A tryptophan on one strand of the target, a BACON domain-containing protein from an unclassified Chitinophaga, dominated this site: five side chains of the starting nanobody (VHH) gathered around it. Every structure and every effect on binding described here came from computation, with no experiment behind it.

Target sequence: MCNLKRYSRIAASVGLIFSLATACKKDNMPVKPVPAAFTATMKHNGSFAASGGKDTVVITAGTDGWWVTIPTASTSWCAVTQAYGAGNFQLPVTIGANTTGAARQVIITLNPSYNLPKVAITLNQSN

Starting nanobody: EVQLAESGGGLVEPGGSLRLSCAASGRISSIYVVGWGRQAPGKQRELVATIFNSGRTEYVDSVKGRFTISRDNAKNTVYLQMNSLKPEDTAVYYCNAFYFIGRYVMTESWGQGTQVTVSS

A model of the two together, with the target as the first chain:
Amino acid sequence: MCNLKRYSRIAASVGLIFSLATACKKDNMPVKPVPAAFTATMKHNGSFAASGGKDTVVITAGTDGWWVTIPTASTSWCAVTQAYGAGNFQLPVTIGANTTGAARQVIITLNPSYNLPKVAITLNQSN
Amino acid sequence: EVQLAESGGGLVEPGGSLRLSCAASGRISSIYVVGWGRQAPGKQRELVATIFNSGRTEYVDSVKGRFTISRDNAKNTVYLQMNSLKPEDTAVYYCNAFYFIGRYVMTESWGQGTQVTVSS
């Protein structure tokens, strides 16, 4: 029985397209569930000049939850705008100026719920 | 910082039960989620169970219905009750916690691990 009720309600105002109702869920048995993919990538390359700057983590999580961890040693110069969220999200990252005299890096981790693999992202900053 | 100490591992026969404990100290009010992972010889570490500060729990399919994660806030301790143990559950079990260190920042701590061996 699929979504014919919804479809018929809308069709009253449109007057066209009903072939889709005949193709609804009869053709496929559900296969076993596949875990939703979790990915996290930098929008740019995650490399920063000594002056710092901004980049974005592009998160694909479907409807699932996630949280971000940053090593304590790096929290004075690496910041995100929220520590956790759900679903697909573009997470801003800010890298502060490097006045240490040496190049530095931080590995931030995107932690998904439901036992999916974590994603480690290396951010590099020159001196 | 959050420090974590595991206990309760040991040798048990197939079908037996163990309860692991993870005692937390330090900045415990900032904990967001506590989890148990395990690493069998020659395998990568895998997550087993998690409990969020809301009380919500998640399990891997291989332990669902056999393992239960719970917490006792008065003792600052998270438990993993493991029932119907199988030889494939043999591993070092690690507790970890994710906790806030700032408004928008989390980090994690790991315990030292406790050995669970299931054999006849």

Numbering runs sequentially along each chain, not by an antibody scheme. Every substitution was in the binder, and each step was compared with the parent sequence, meaning the best design up to that point.

The first step combined Tyr32Arg in CDR1 with Tyr59Ser in CDR2. Tyr32 had rested against the target's Trp67 and Tyr84, while Tyr59 had no steady contact. Modelled with the target, the variant was seemingly a weaker binder and was dropped. It could not be placed reliably. Losing a ring beside two aromatics may have hurt, but the substitutions were not separated.

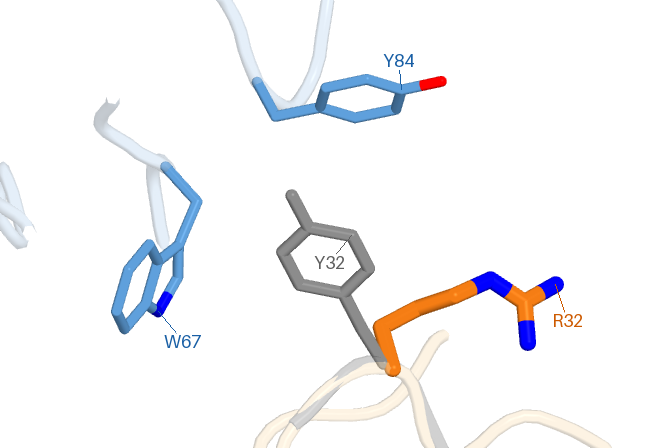
Tyr32Arg laid onto the parent's pose by target Trp67 and Tyr84, with the old side chain gray, the new one orange and target residues blue. Here and below, any dashes link polar atoms that lie close in one sampled model; the description keeps to bonds found in a majority of the models.

Next came Thr57Ile, at a CDR2 position with no lasting hold on the target. Checked in silico, it looked like an upgrade and became the parent sequence. Ile57 made no steady contact either, and binder Leu47 stopped packing on target Asn115, so the contacts did not explain the gain.

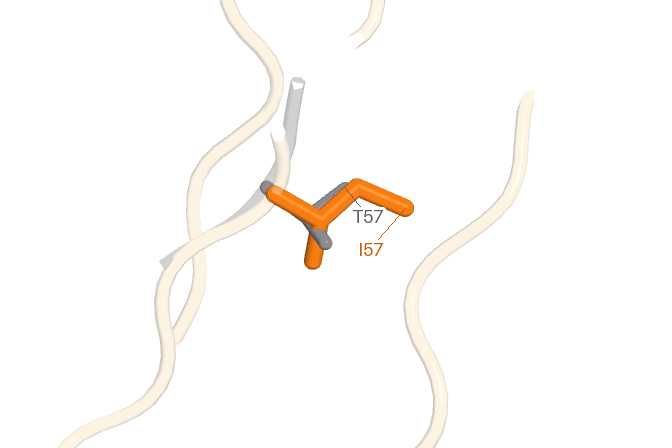
Thr57Ile, with no target residue near enough to draw.

Phe52Tyr in CDR2 was then paired with Gly102Arg in CDR3. Phe52 had leaned on target Trp67, and Gly102 had no regular partner. The prediction was a far worse binder, and the parent stayed. No convincing complex emerged, and either substitution could have been responsible.

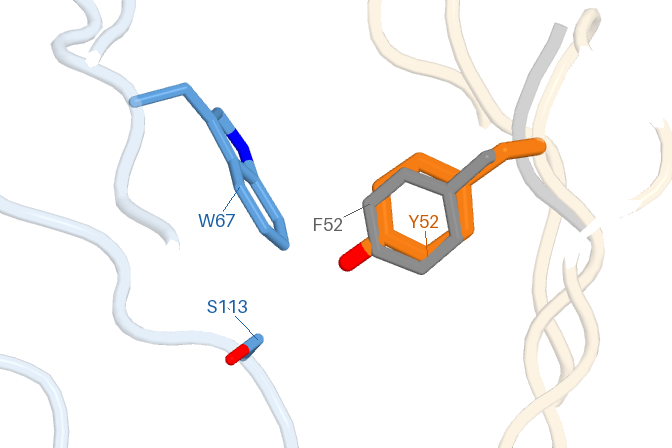
Phe52Tyr overlaid on the parent's pose, with target Trp67 and Ser113.

The following step took Phe52Tyr alone, adding just a hydroxyl to the ring on target Trp67. This variant modelled as a weaker binder and was not kept. Tyr52 still met Trp67, but a backbone hydrogen bond from binder Leu47 to target Asn115 disappeared. The hydroxyl may have been awkward to accommodate, since burying a polar group without a partner is costly.

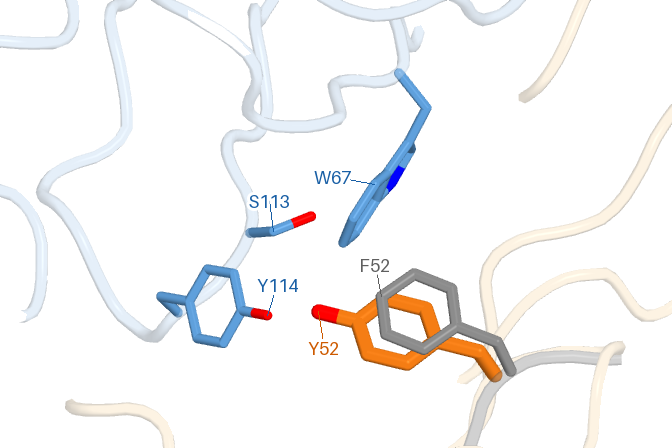
Phe52Tyr among target Trp67, Ser113 and Tyr114.

Met106His changed a CDR3 residue that touched the target's Trp67, Ala83 and Tyr84 and made a backbone-to-backbone hydrogen bond with its Ile70. In silico this was a large downgrade, so methionine remained. The variant had no dependable pose. A flexible, nonpolar methionine can mould itself between neighbours, which a rigid, polar imidazole probably could not do.

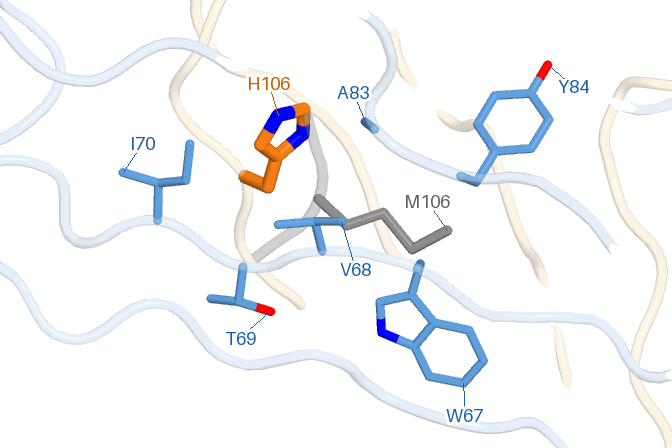
Met106His with target Trp67, Val68, Thr69, Ile70, Ala83 and Tyr84.

Next door, Thr107Val swapped a hydroxyl for a methyl on a residue lying against target Thr72. The computed change was about neutral, and the parent was retained. Val107 only grazed the target's Thr69, Ile70 and Thr72, and binder Ile101 left Thr72. The similar size and branching presumably made valine tolerable.

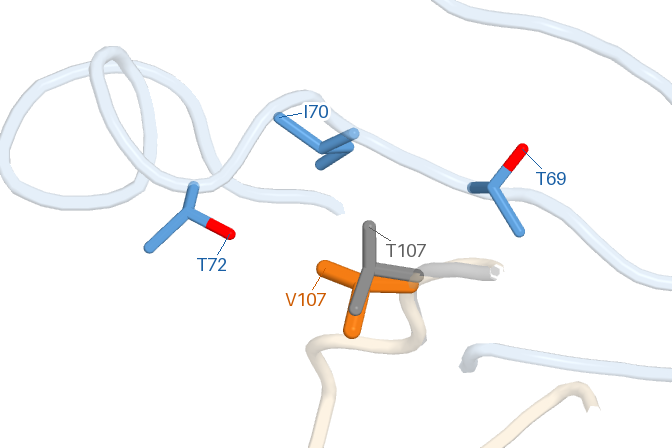
Thr107Val beside target Thr69, Ile70 and Thr72.

Phe100Ile and Tyr104Phe were made together in CDR3. Phe100 had covered the target's Ala83 and Tyr84, and Tyr104 its Thr81 and Gln82. The modelled pair seemed to bind more weakly and was set aside. Phe104 kept both contacts, whereas Ile100 merely brushed Tyr84, and the Leu47 bond to target Asn115 was lost. That pointed toward the missing ring at 100, without isolating it.

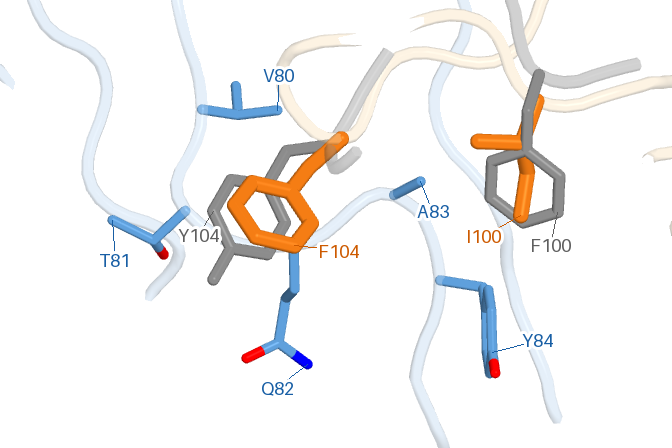
Phe100Ile and Tyr104Phe along target Val80 through Tyr84.

Another double step joined Ser54Thr in CDR2, where there was no steady contact, to Val105Thr in CDR3, which sat on the target's helical Thr75. The calculation showed an upgrade, and both entered the parent sequence. Thr54 stayed out of steady contact and Thr105 stayed on Thr75. Binder Ile101 also reached Thr75, and binder Thr107 gained a hydrogen bond to the target's Ile70 backbone, although the Leu47 bond to Asn115 went. A better-seated CDR3 was a plausible cause, but neither substitution could be credited alone.

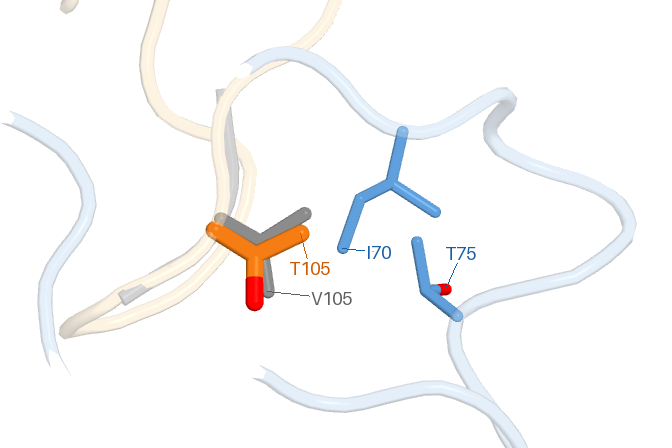
Val105Thr near target Ile70 and Thr75.

Phe52Tyr was tried on this new parent, where Phe52 still lay against target Trp67. It was predicted to be a much worse binder and was discarded. No reliable pose was found. The direction matched the earlier single substitution, suggesting that this spot disfavored the hydroxyl.

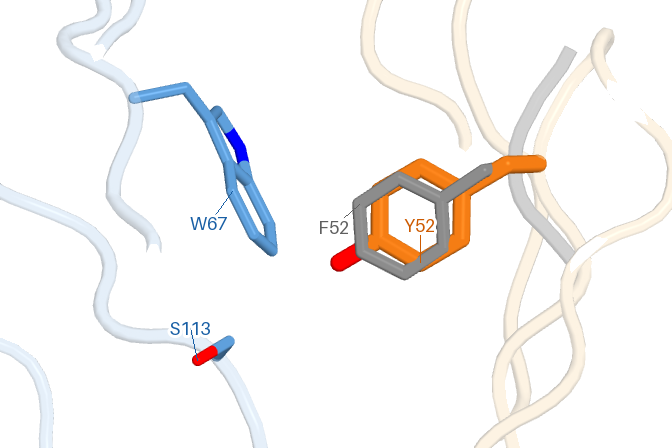
Phe52Tyr superimposed on the parent's pose near target Trp67 and Ser113.

Tyr104Ser removed the CDR3 ring that lay across the target's Thr81 and Gln82. The variant modelled as a far weaker binder, and tyrosine stayed. The complex could not be settled with confidence. Since phenylalanine had preserved these contacts, the broad ring was probably what serine failed to supply.

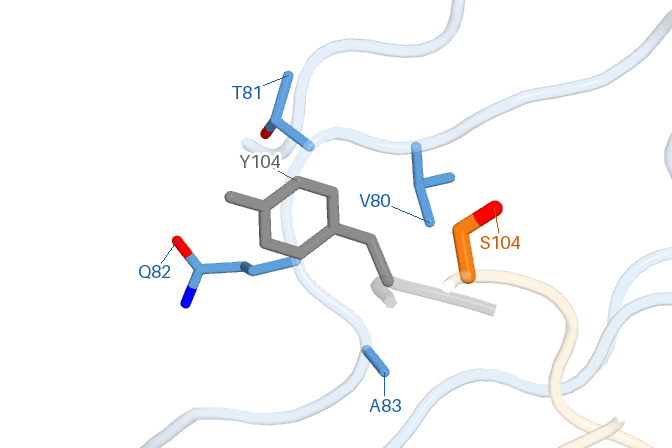
Tyr104Ser on the parent's pose, with target Val80 through Ala83.

Phe98Trp and Thr105Phe enlarged two CDR3 residues at once. Phe98 had touched the target's Trp67, Thr69 and Asn111, and Thr105 its Thr75. Checked computationally, this looked like a steep downgrade and went no further. With no trustworthy pose to inspect, crowding at either position was only a guess.

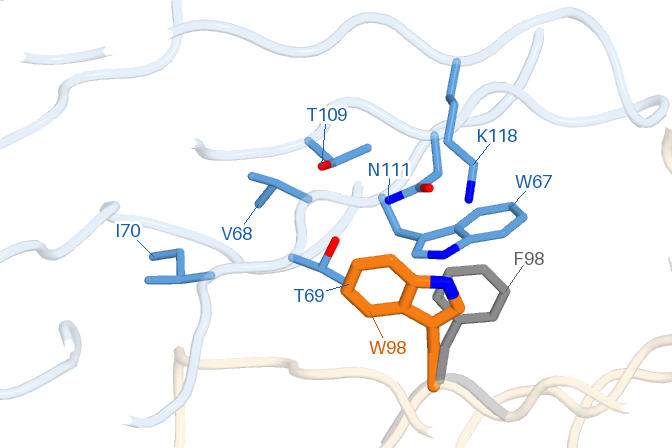
Phe98Trp laid onto the parent's pose, with target residues including Trp67, Thr69 and Asn111.

Thr50Asn altered a CDR2 residue that made only glancing contact with target Asn115. The prediction was a much poorer binder, leaving the parent unchanged. No clear binding mode emerged, and so light a contact hardly explained that. The branched threonine may have been supporting the binder's own strand.

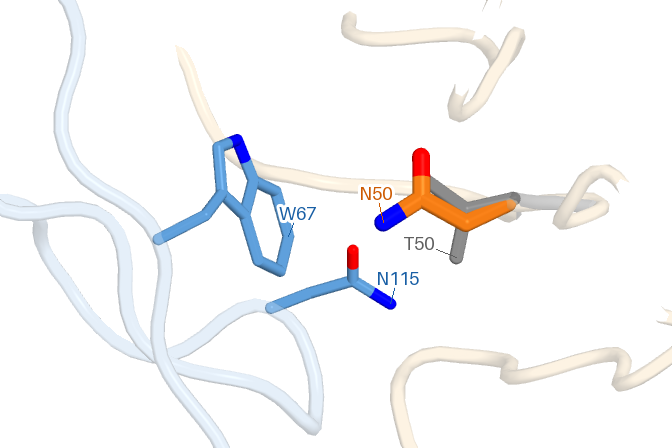
Thr50Asn placed on the parent's pose by target Trp67 and Asn115.

Phe98Ser put a small polar side chain where the ring had met the target's Trp67, Thr69 and Asn111. Modelled in the complex, it was seemingly a far stronger binder and became the parent sequence. Ser98 gave up Thr69 and Asn111 but still packed on Trp67 and now hydrogen bonded to it. An indole offers an NH as well as a flat face, and serine may have satisfied it while relieving crowding. That reading also fitted the earlier pair containing Phe98Trp.

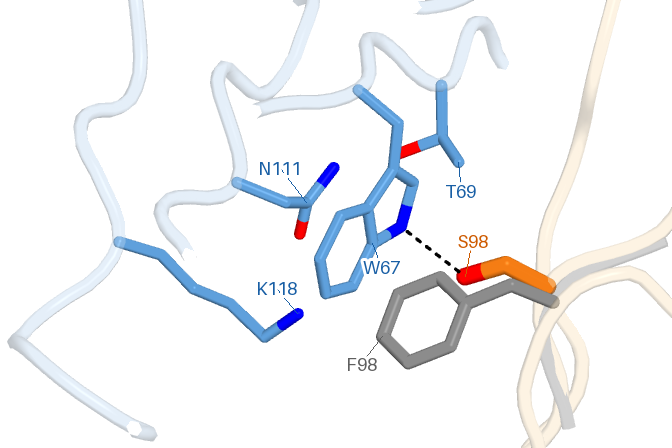
Phe98Ser with target Trp67, Thr69, Asn111 and Lys118.

Asn96Tyr and Met106Lys followed, both in CDR3. Asn96 had just reached target Lys118, while Met106 still met Trp67, Ala83 and Tyr84 and paired with the Ile70 backbone. In silico the pair was a major downgrade and was dropped. It gave no credible pose. A charge in methionine's largely nonpolar niche would likely be costly, in keeping with the histidine result, though Tyr96 may have contributed.

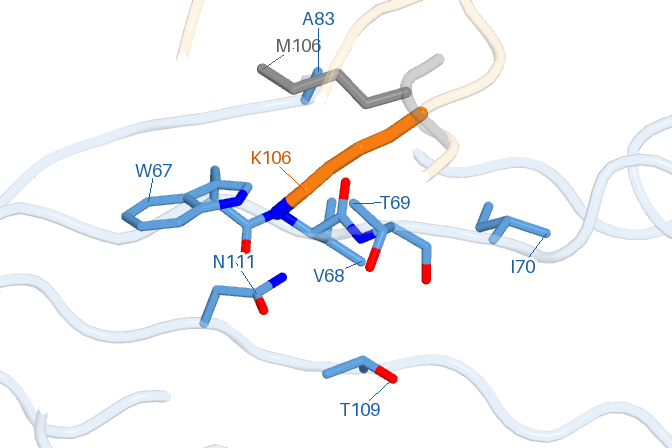
Met106Lys overlaid on the parent's pose, with target residues including Trp67, Ile70 and Ala83.

Tyr32Glu placed an acid where the CDR1 ring had rested on the target's Trp67 and Tyr84. It was computed to be a worse binder and was not adopted. Glu32 found no steady partner, and the pose shifted. Binder Glu58, Tyr104 and Met106 lost their packing on target Ser113, Gln82 and Tyr84 respectively, while Ile101 gained Thr72 and Tyr104 formed a backbone-to-backbone bond with Ala83. The ring had apparently helped hold the binder's orientation.

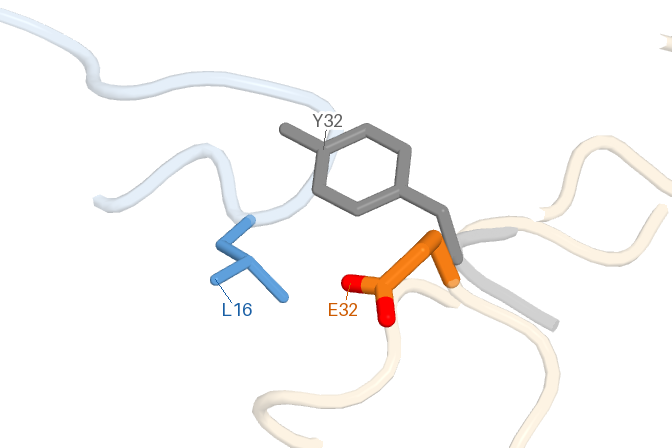
Tyr32Glu, with the old binder laid onto the new pose and target Leu16 drawn.

Val33Ile added one carbon to a CDR1 side chain touching target Trp67. The modelled variant appeared weaker, so valine stayed. Ile33 kept that contact, and binder Ile101 picked up target Thr72. The contacts offered no clear explanation, though space around the tryptophan may have been tight.

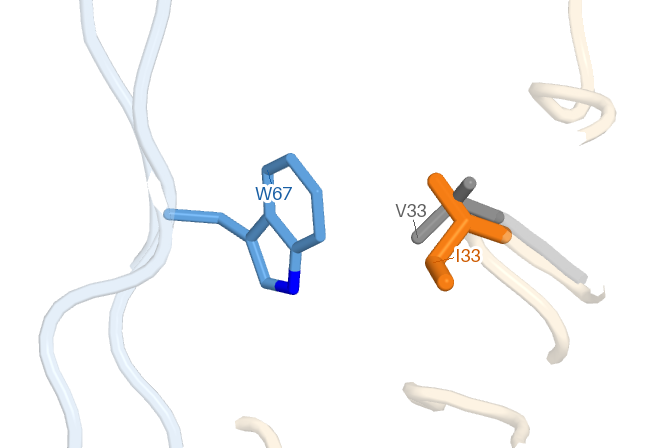
Val33Ile against target Trp67.

Tyr32Phe removed only the hydroxyl from the ring on the target's Trp67 and Tyr84. Checked in silico, it looked like a wash, and the parent was kept. Phe32 held both contacts, and binder Ile101 gained target Thr72. Together with the arginine and glutamate variants, this suggested that the ring mattered and the hydroxyl did not.

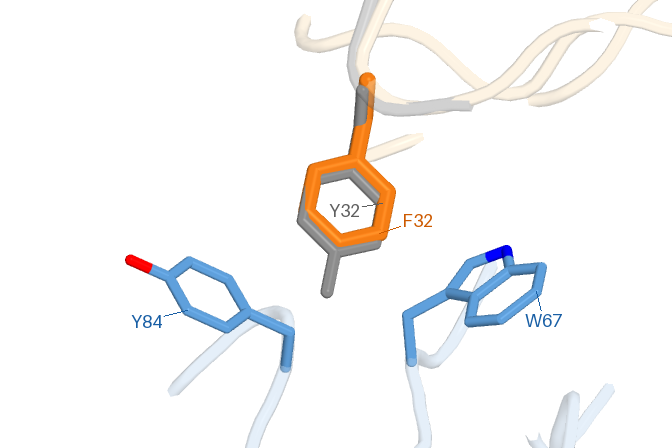
Tyr32Phe beside target Trp67 and Tyr84.

Thr107Gln lengthened a CDR3 residue that packed on target Thr72 and hydrogen bonded to the Ile70 backbone. The prediction was a far worse binder, and it was not carried forward. Gln107 packed on and bonded to Thr72 instead, losing the Ile70 bond, while binder Met106 gained target Thr69. Valine had been tolerated before that bond appeared, so a short, branched shape probably mattered here, perhaps along with the bond itself.

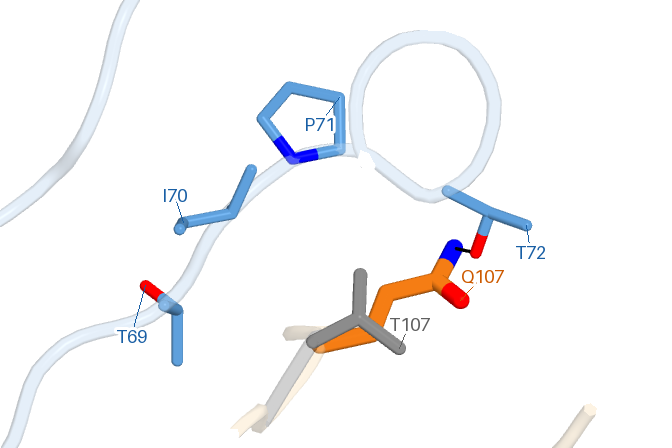
Thr107Gln with target Thr69, Ile70, Pro71 and Thr72.

The best design overall carried Ser54Thr, Thr57Ile, Phe98Ser and Val105Thr. It was predicted to bind far better than the starting nanobody, with a confidently modelled interface.

Final sequence: EVQLAESGGGLVEPGGSLRLSCAASGRISSIYVVGWGRQAPGKQRELVATIFNTGRIEYVDSVKGRFTISRDNAKNTVYLQMNSLKPEDTAVYYCNASYFIGRYTMTESWGQGTQVTVSS

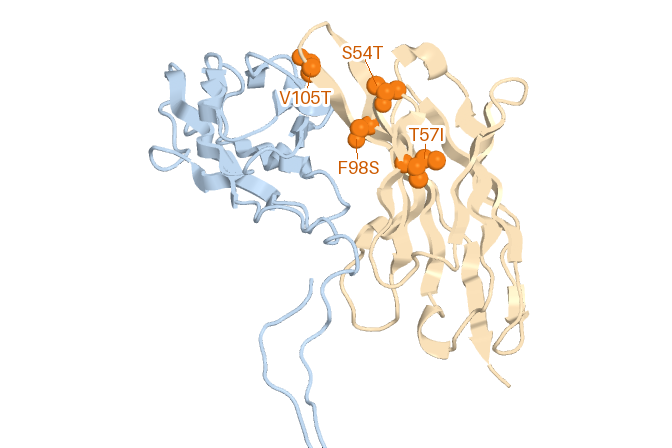
The whole final complex, with the target pale blue, the binder pale orange and side chains differing from the start as orange spheres.

Taken together, the predictions favored a close fit around the target's Trp67: an aromatic ring at binder position 32, valine at 33, phenylalanine at 52, a small hydrogen-bonding serine at 98 and a flexible, nonpolar methionine at 106. They also favored a ring at 104 over target Thr81 and Gln82, probably another at 100 over Ala83 and Tyr84, and compact residues at 105 and 107 near Thr75 and Ile70. On the other flank, binder Thr50, Arg56 and Glu58 hydrogen bonded to the target's Tyr114–Asn115 loop, and Glu108 formed a salt bridge with its Lys118, though of these only Thr50 was varied. The models argued against charge at 32, polar or charged residues at 106, a hydroxyl at 52, extra bulk at 33 or 98, serine at 104, asparagine at 50 and a long side chain at 107.